# Editing an antibody against a thiamine-binding protein domain

The target, a thiamine-binding protein domain-containing protein from Bacteroidota: MEKQVTAEMSFFPVQTGDYKSEINKAIEIIRGFNLEYKIGLLSTTVRGDQTLIFKMVYKVFSSMDEQCKFVLSVKYSNLPL

The starting antibody Fv: VH: QVQLVQSGAEVKKPGSSVKVSCKASGGTSNNFSVSWVRQAPGQGLEWMGWIPRVGNVTNYAQKFQGRVIITADESSNTAYMELNSLKSEDTAVYYCAKPIREVTESGIVKFRRFLGIWGQGTMVTVSS VL: DIVLTQTPLSLPVSLGDQASISCRSSQSVLHSDGYNALHWYLQKPGQSPKLLIYKGSNRASGVPDRFSGSGSGTDFTLKISRVEAEDLGVYFCSQSVSVYATTFGAGTKLELK

Co-folded model of the target and the binder:
Amino acid sequence: MEKQVTAEMSFFPVQTGDYKSEINKAIEIIRGFNLEYKIGLLSTTVRGDQTLIFKMVYKVFSSMDEQCKFVLSVKYSNLPL
Amino acid sequence: QVQLVQSGAEVKKPGSSVKVSCKASGGTSNNFSVSWVRQAPGQGLEWMGWIPRVGNVTNYAQKFQGRVIITADESSNTAYMELNSLKSEDTAVYYCAKPIREVTESGIVKFRRFLGIWGQGTMVTVSS
Amino acid sequence: DIVLTQTPLSLPVSLGDQASISCRSSQSVLHSDGYNALHWYLQKPGQSPKLLIYKGSNRASGVPDRFSGSGSGTDFTLKISRVEAEDLGVYFCSQSVSVYATTFGAGTKLELK
């Protein structure tokens, strides 16, 4: 089964002087899921199978929780794009 | 430049299991994703399933549901395929293969399911 | 599942001949992104398959221009303009239009007469 979901993700590290490094770590996690993605100026958009999308978001949060304090903002859509 | 190196040949008895490894070398690509394809002697290619490099959400061909387990170890860039309850018809060369990543003009990165890099193959013989 | 039927299953040739291999799919392999999700692989004796043609007509890196792919929808053809000894082996077509169900044709053995 492949239900397509789009997630728009914004990862905001806080309480760190090396915020670009933390953002790059989060992006590398996203890349590892082999989902369709686009890195924008303010957010990263990821599209793919529903199960993979939610697992990817969980993995970003759980992995980065060990690295820094952050806010992760996610919008989900089931619209065809 | 990136190479997939698989574990060595195995001889197994019916009813046992086999676990084949596939290690990516020569790169640190976050594009590591592995499909498994097998080929019985004198026969064609049969797709078994795939896994992304990160996370363990897998997609298996219906024929292998319940018998195959595909996993990955991110720290070692190694993927594994375990096939359980082996039968003589599972005698085959097992390949791991890596799909292709494309970037569109608009900057969208897409994963395509055609297989650009193949491992050398692992012969698994199932006999009594 | 999408069935791919290759013809012929065996293709005897002399070096320098033109060769043509057909792959017909049971359903359209037109991907939602607008490309034909039909690909060709060559497996030489004792070797792993290697990608030759992807998306119907694009040559993979390092593949000589004597190889060409054409077709759309359900009917695809691989042509070799002048067969060389290193071209001998088994050619497989494959489709990837289904997200979770890759399939292969049965193969076409290109061999010397």

The site spans helical residues such as I29, G32 and L52, loop residues E2 and F33 to L35, and strand residues including E36 to K38 and D49. Antibody residues are marked HC (heavy chain) or LC (light chain) and numbered sequentially along each chain; unmarked residues are the target's.

Every structure and binding effect here is computed, not measured. Each candidate is built on, and compared with, the best design so far, called the reference.

## Candidate 1: HC P52→H, HC V109→I

The start has no reliable pose, so neither old residue has known contacts. What do a CDR-H2 histidine and a larger CDR-H3 side chain do?

Result: The predicted effect is negative. The pose remains uncertain, leaving no contacts to explain why.

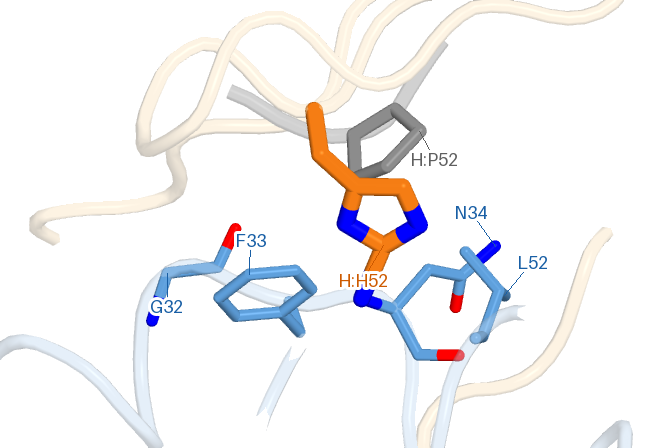
HC P52→H near G32, F33, N34 and L52, with the old side chain gray, the new one orange and the target blue. Throughout, dashed lines are the polar contacts of just the one model drawn; the text follows the consensus of the predictions, so the two can differ.

## Candidate 2: HC F111→P, LC V99→Q

These residues, in CDR-H3 and CDR-L3, also lack defined contacts. Does replacing them matter?

Result: The predicted effect is positive, and both edits are kept. A pose emerges with HC P111 against N34, L35 and E36, while LC Q99 grazes E2. Proline may stiffen the loop into a fitting shape.

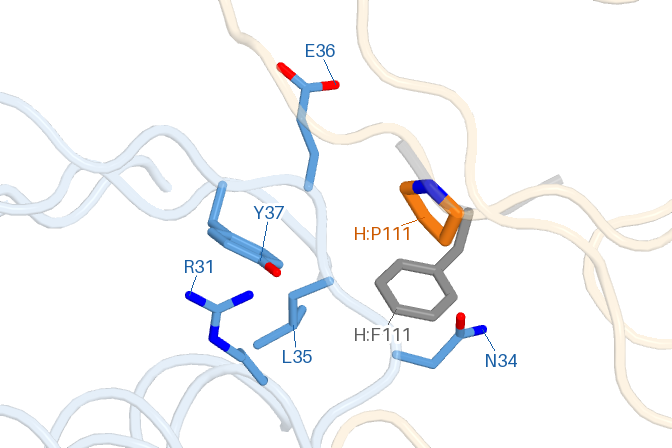
HC F111→P near N34, L35 and E36.

## Candidate 3: HC P52→I, HC R101→K

HC P52 brushes G32 and N34, and HC R101 in CDR-H3 hydrogen-bonds to the R31 and F33 backbone. How do isoleucine and lysine compare?

Result: This pair has a positive predicted effect and becomes the reference. HC I52 rests on F33, N34 and L52, while HC K101 keeps only the R31 bond. Better hydrophobic packing may outweigh the lost contacts, which include HC N30's bond to E28.

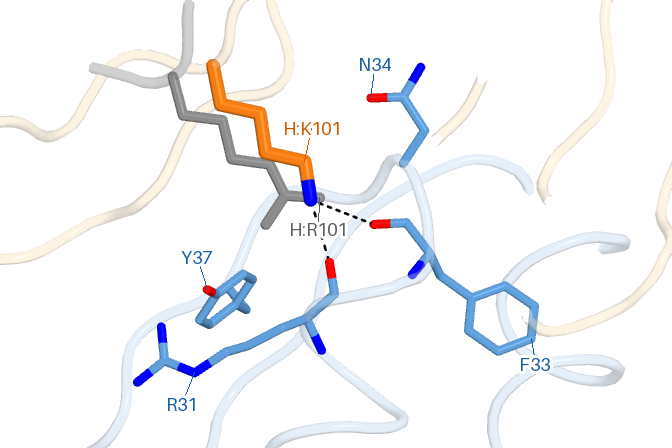
HC R101→K near R31 and F33.

## Candidate 4: HC I52→L, LC D33→F, LC Y100→F

HC I52 covers F33, N34 and L52. LC D33 in CDR-L1 lies near the like-charged E36, and LC Y100 in CDR-L3 lies against E2 and D49, hydrogen-bonding to the latter. What if all three are nonpolar?

Result: The predicted effect is strongly negative. LC F33 finds Q4, E36 and R47, but HC L52 retains only F33, and LC F100 cannot bond to D49. Either loss could be responsible.

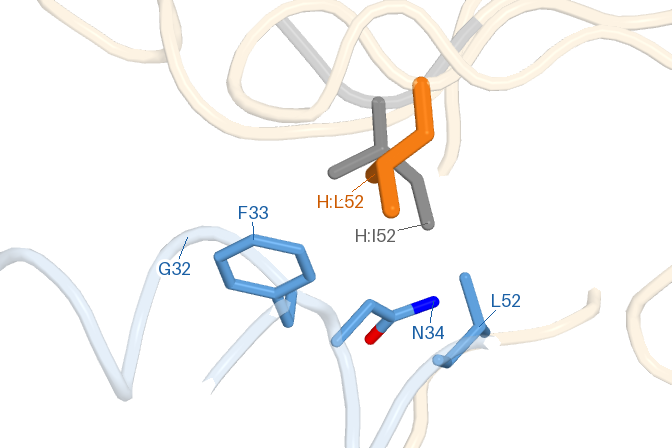
HC I52→L near F33, N34 and L52.

## Candidate 5: HC V54→S, LC D33→N

HC V54 in CDR-H2 nestles against I29, G32 and F33, and LC D33 still neighbors E36. Do neutral polar residues suit these spots?

Result: Again the predicted effect is strongly negative. HC S54 bonds to the I29 backbone but stops packing there, LC N33 makes no lasting contact, and HC K101 releases R31. This greasy patch probably prefers valine.

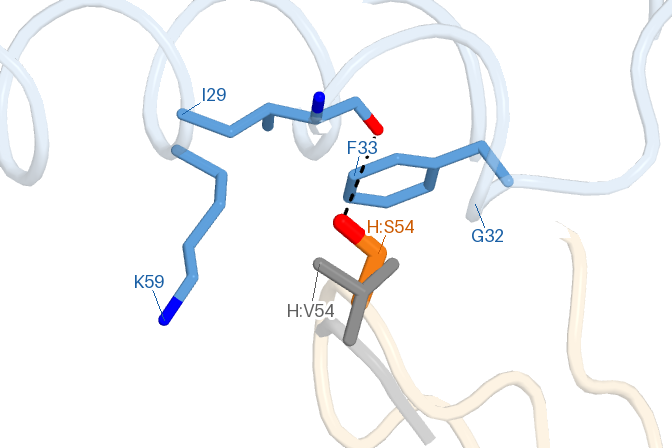
HC V54→S near I29, G32 and F33.

## Candidate 6: HC N31→H, HC P99→I

HC N31 in CDR-H1 touches G32, while HC P99 in CDR-H3 has no steady partner. What do larger side chains bring?

Result: A positive predicted effect carries both forward. HC H31 bonds to E28 and leans on R31, and HC I99 meets N34. HC S33 and LC Q99 also bond to N34, whose fuller enclosure may offset lost salt bridges to E36 and K59.

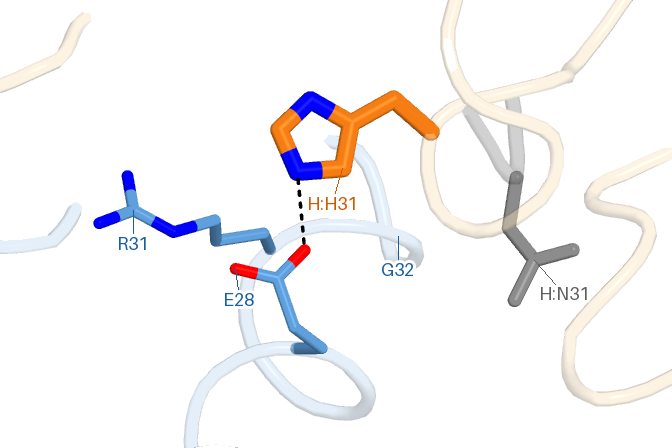
HC N31→H near E28, R31 and G32.

## Candidate 7: HC I108→T, LC Q99→I

HC I108 in CDR-H3 lies on E36 and K38. LC Q99 touches L52 and hydrogen-bonds to E2 and the N34 backbone. What happens when they trade polarity?

Result: The predicted effect is positive, giving a new reference. HC T108 touches only E36. LC I99 keeps its backbone bond to E2 and packs against E2, D49 and L52, plausibly a snugger fit.

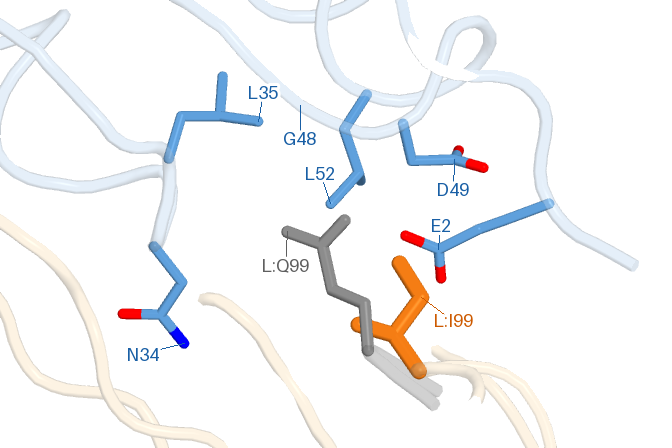
LC Q99→I near E2, D49 and L52.

## Candidate 8: HC S33→N, HC G116→A, LC A37→Q

HC S33 in CDR-H1 bonds to N34, and the other two have no steady contact. How does enlarging all three play out?

Result: The trio is adopted, with a positive predicted effect. HC N33 bonds to both N34 and the G32 backbone, and HC K101 bonds to the F33 backbone. LC D33 leaves both E36 and its salt bridge with R47. The richer hydrogen bonding is a likely cause, though the other edits, still out of contact, could act indirectly.

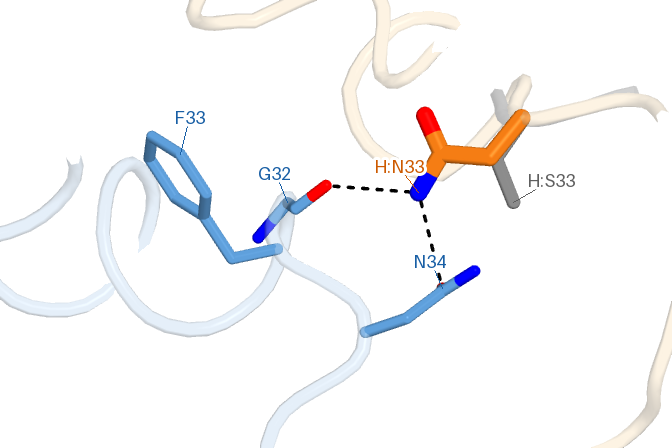
HC S33→N near G32, F33 and N34.

## Candidate 9: HC H31→Y, HC V109→N

HC H31 now rests on R31 and G32. HC V109 lies against Y37, their backbones hydrogen-bonded. Can tyrosine and asparagine fill these roles?

Result: Here the predicted effect is strongly negative. HC N109 preserves the Y37 contacts, but HC Y31 bonds to N34 while HC N33 loses its hold on G32 and N34. The larger ring may displace that network.

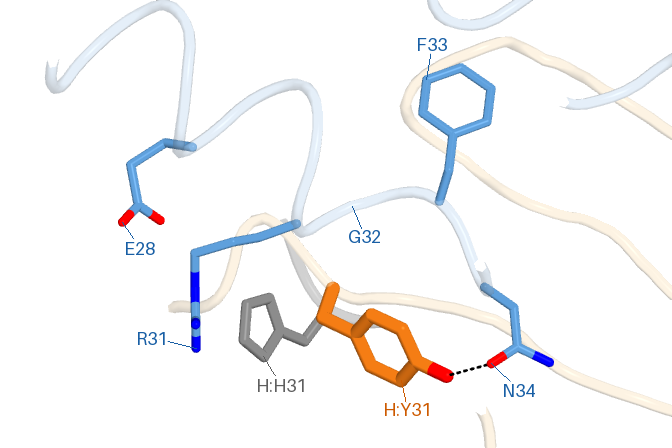
HC H31→Y near R31, G32 and N34.

## Candidate 10: HC N30→R, HC T108→I

HC N30 in CDR-H1 skims R31 and G32, and HC T108 touches E36. Does extra reach count?

Result: The predicted effect is neutral, so the reference stays. HC R30 remains peripheral, HC I108 regains K38, and HC H31 bonds to E28. This hints that candidate 7 owed more to LC I99.

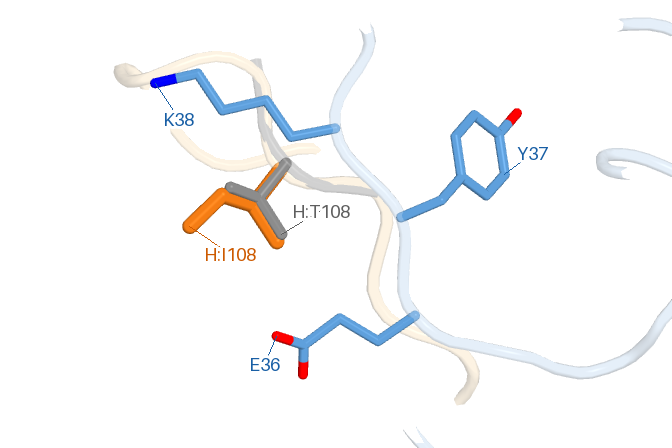
HC T108→I near E36, Y37 and K38.

## Candidate 11: HC F32→L, LC Y35→D, LC T102→I

None of these CDR residues steadily touches the target. Will editing them register?

Result: Predicted binding is essentially unchanged, probably because the replacements make no contact either.

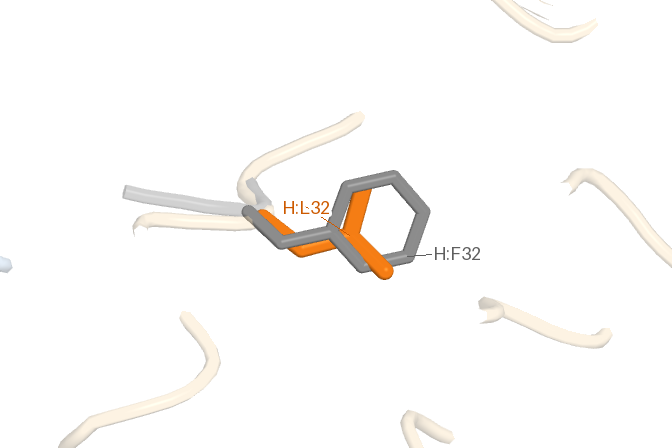
HC F32→L, with no target residue close enough to draw.

## Candidate 12: HC P111→D, LC Y100→F

HC P111 spans N34 to E36, and LC Y100 bonds to D49. What follows from adding an acid and removing a hydroxyl?

Result: A strongly negative effect is predicted. HC D111 keeps only N34, perhaps repelled by E36, and LC F100 packs against E2 and D49 without the bond. Both candidates lacking this hydroxyl fare badly, though neither isolates it.

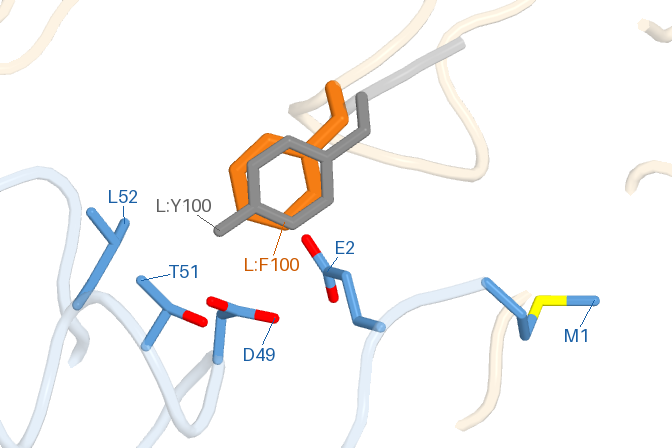
LC Y100→F near E2 and D49.

## Candidate 13: HC T28→N, LC N58→T

These residues, in CDR-H1 and CDR-L2, have no lasting target contact. Does exchanging polar groups matter?

Result: The predicted effect is negligible. Both stay off the interface, which likely explains it.

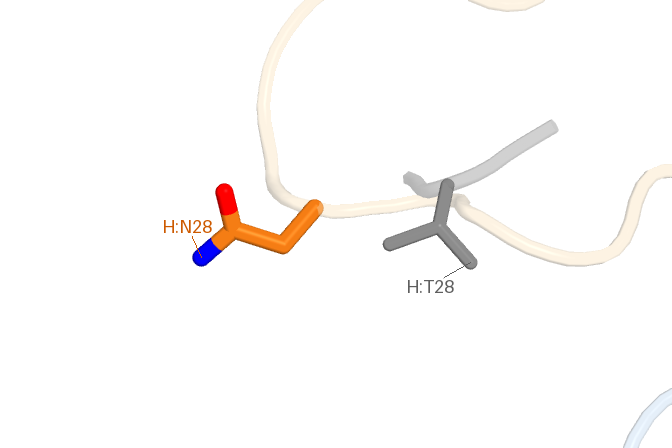
HC T28→N, with the old binder laid onto the new pose and no target residue close enough to draw.

## Candidate 14: HC F32→L, HC V57→I

HC F32 has no steady partner, and HC V57 in CDR-H2 touches K55. What is one more carbon there worth?

Result: No clear effect is predicted. HC L32 stays out of contact, while HC I57 adds F33 and L52. The contacts do not explain why this brings no gain.

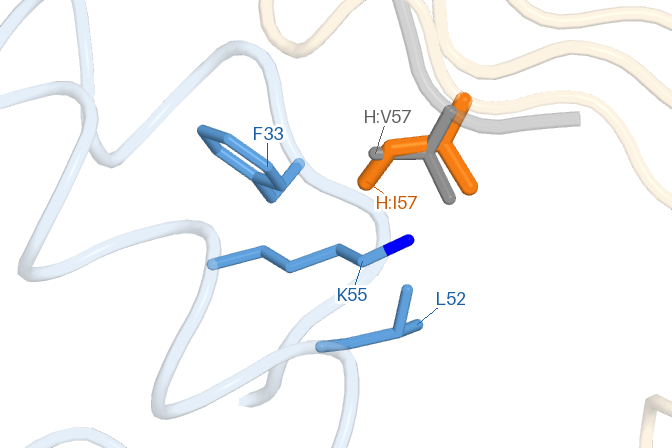
HC V57→I near F33, L52 and K55.

## Candidate 15: HC V57→I, LC H31→F

HC V57 rests on K55, and LC H31 in CDR-L1 grazes E2 and Q4. How do two more hydrophobic residues fare?

Result: The predicted effect is neutral. HC I57 again reaches F33 and L52, and LC F31 settles on E2 and Q4. Packing at these spots seems to add little.

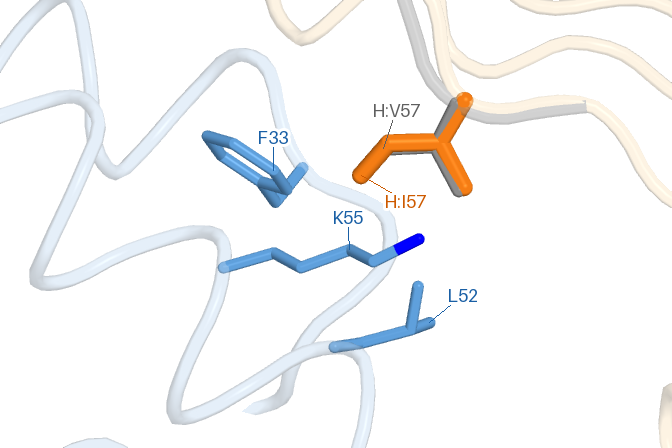
HC V57→I near F33, L52 and K55.

## Candidate 16: HC G55→D, HC V57→Y, LC I99→E

HC G55 in CDR-H2 brushes F33, HC V57 touches K55, and LC I99 contacts E2, D49 and L52. What do two acids and a ring change?

Result: On balance the predicted effect is negative. HC D55 forms a salt bridge with K55, and HC Y57 adds L52. However, LC E99 loses L52 and crowds the like-charged E2, whose salt bridge with HC R113 disappears. Repulsion in this acidic corner probably dominates.

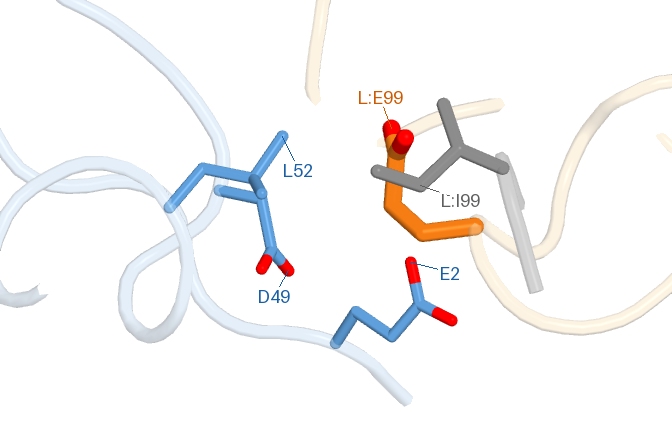
LC I99→E near E2, D49 and L52.

## The resulting design

Candidate 8 is the best overall, combining the edits of candidates 2, 3, 6, 7 and 8. It has a confidently modelled interface and far better predicted binding than the start.

Its sequence: VH: QVQLVQSGAEVKKPGSSVKVSCKASGGTSNHFNVSWVRQAPGQGLEWMGWIIRVGNVTNYAQKFQGRVIITADESSNTAYMELNSLKSEDTAVYYCAKIIKEVTESGTVKPRRFLAIWGQGTMVTVSS VL: DIVLTQTPLSLPVSLGDQASISCRSSQSVLHSDGYNQLHWYLQKPGQSPKLLIYKGSNRASGVPDRFSGSGSGTDFTLKISRVEAEDLGVYFCSQSVSIYATTFGAGTKLELK

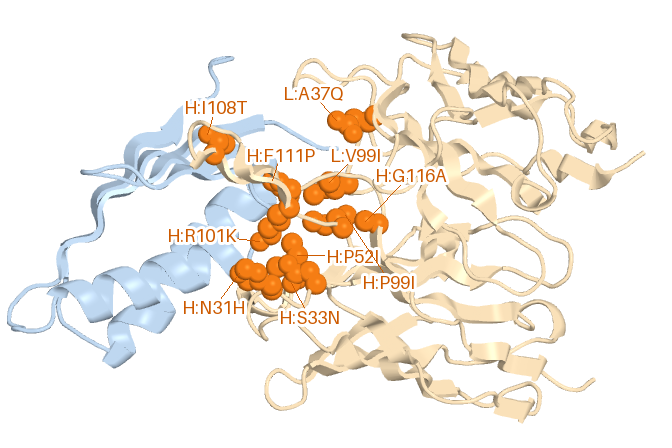
The final complex, with the target pale blue, the antibody pale orange and side chains that differ from the start as orange spheres.

## What this target wants

Most edits came in groups, so single-position preferences are inferences. The predictions favor branched hydrophobic residues, HC I52 and HC V54, on the patch formed by I29, F33 and L52. Along R31 to N34, they favor hydrogen-bond donors, HC N33 and HC K101, supported by packing from HC H31 and HC I99.

In CDR-H3, HC P111 covers N34 to E36, and HC V109 pairs its backbone with Y37. The acidic E2 and D49 suit nonpolar LC I99, the hydroxyl of LC Y100 and the positive charge of HC R113.

The predictions argue against acids at HC 111 or LC 99, tyrosine at HC 31, serine at HC 54, leucine at HC 52 and phenylalanine at LC 100. Extra packing at HC 57, HC 108 or LC 31 brings no predicted gain.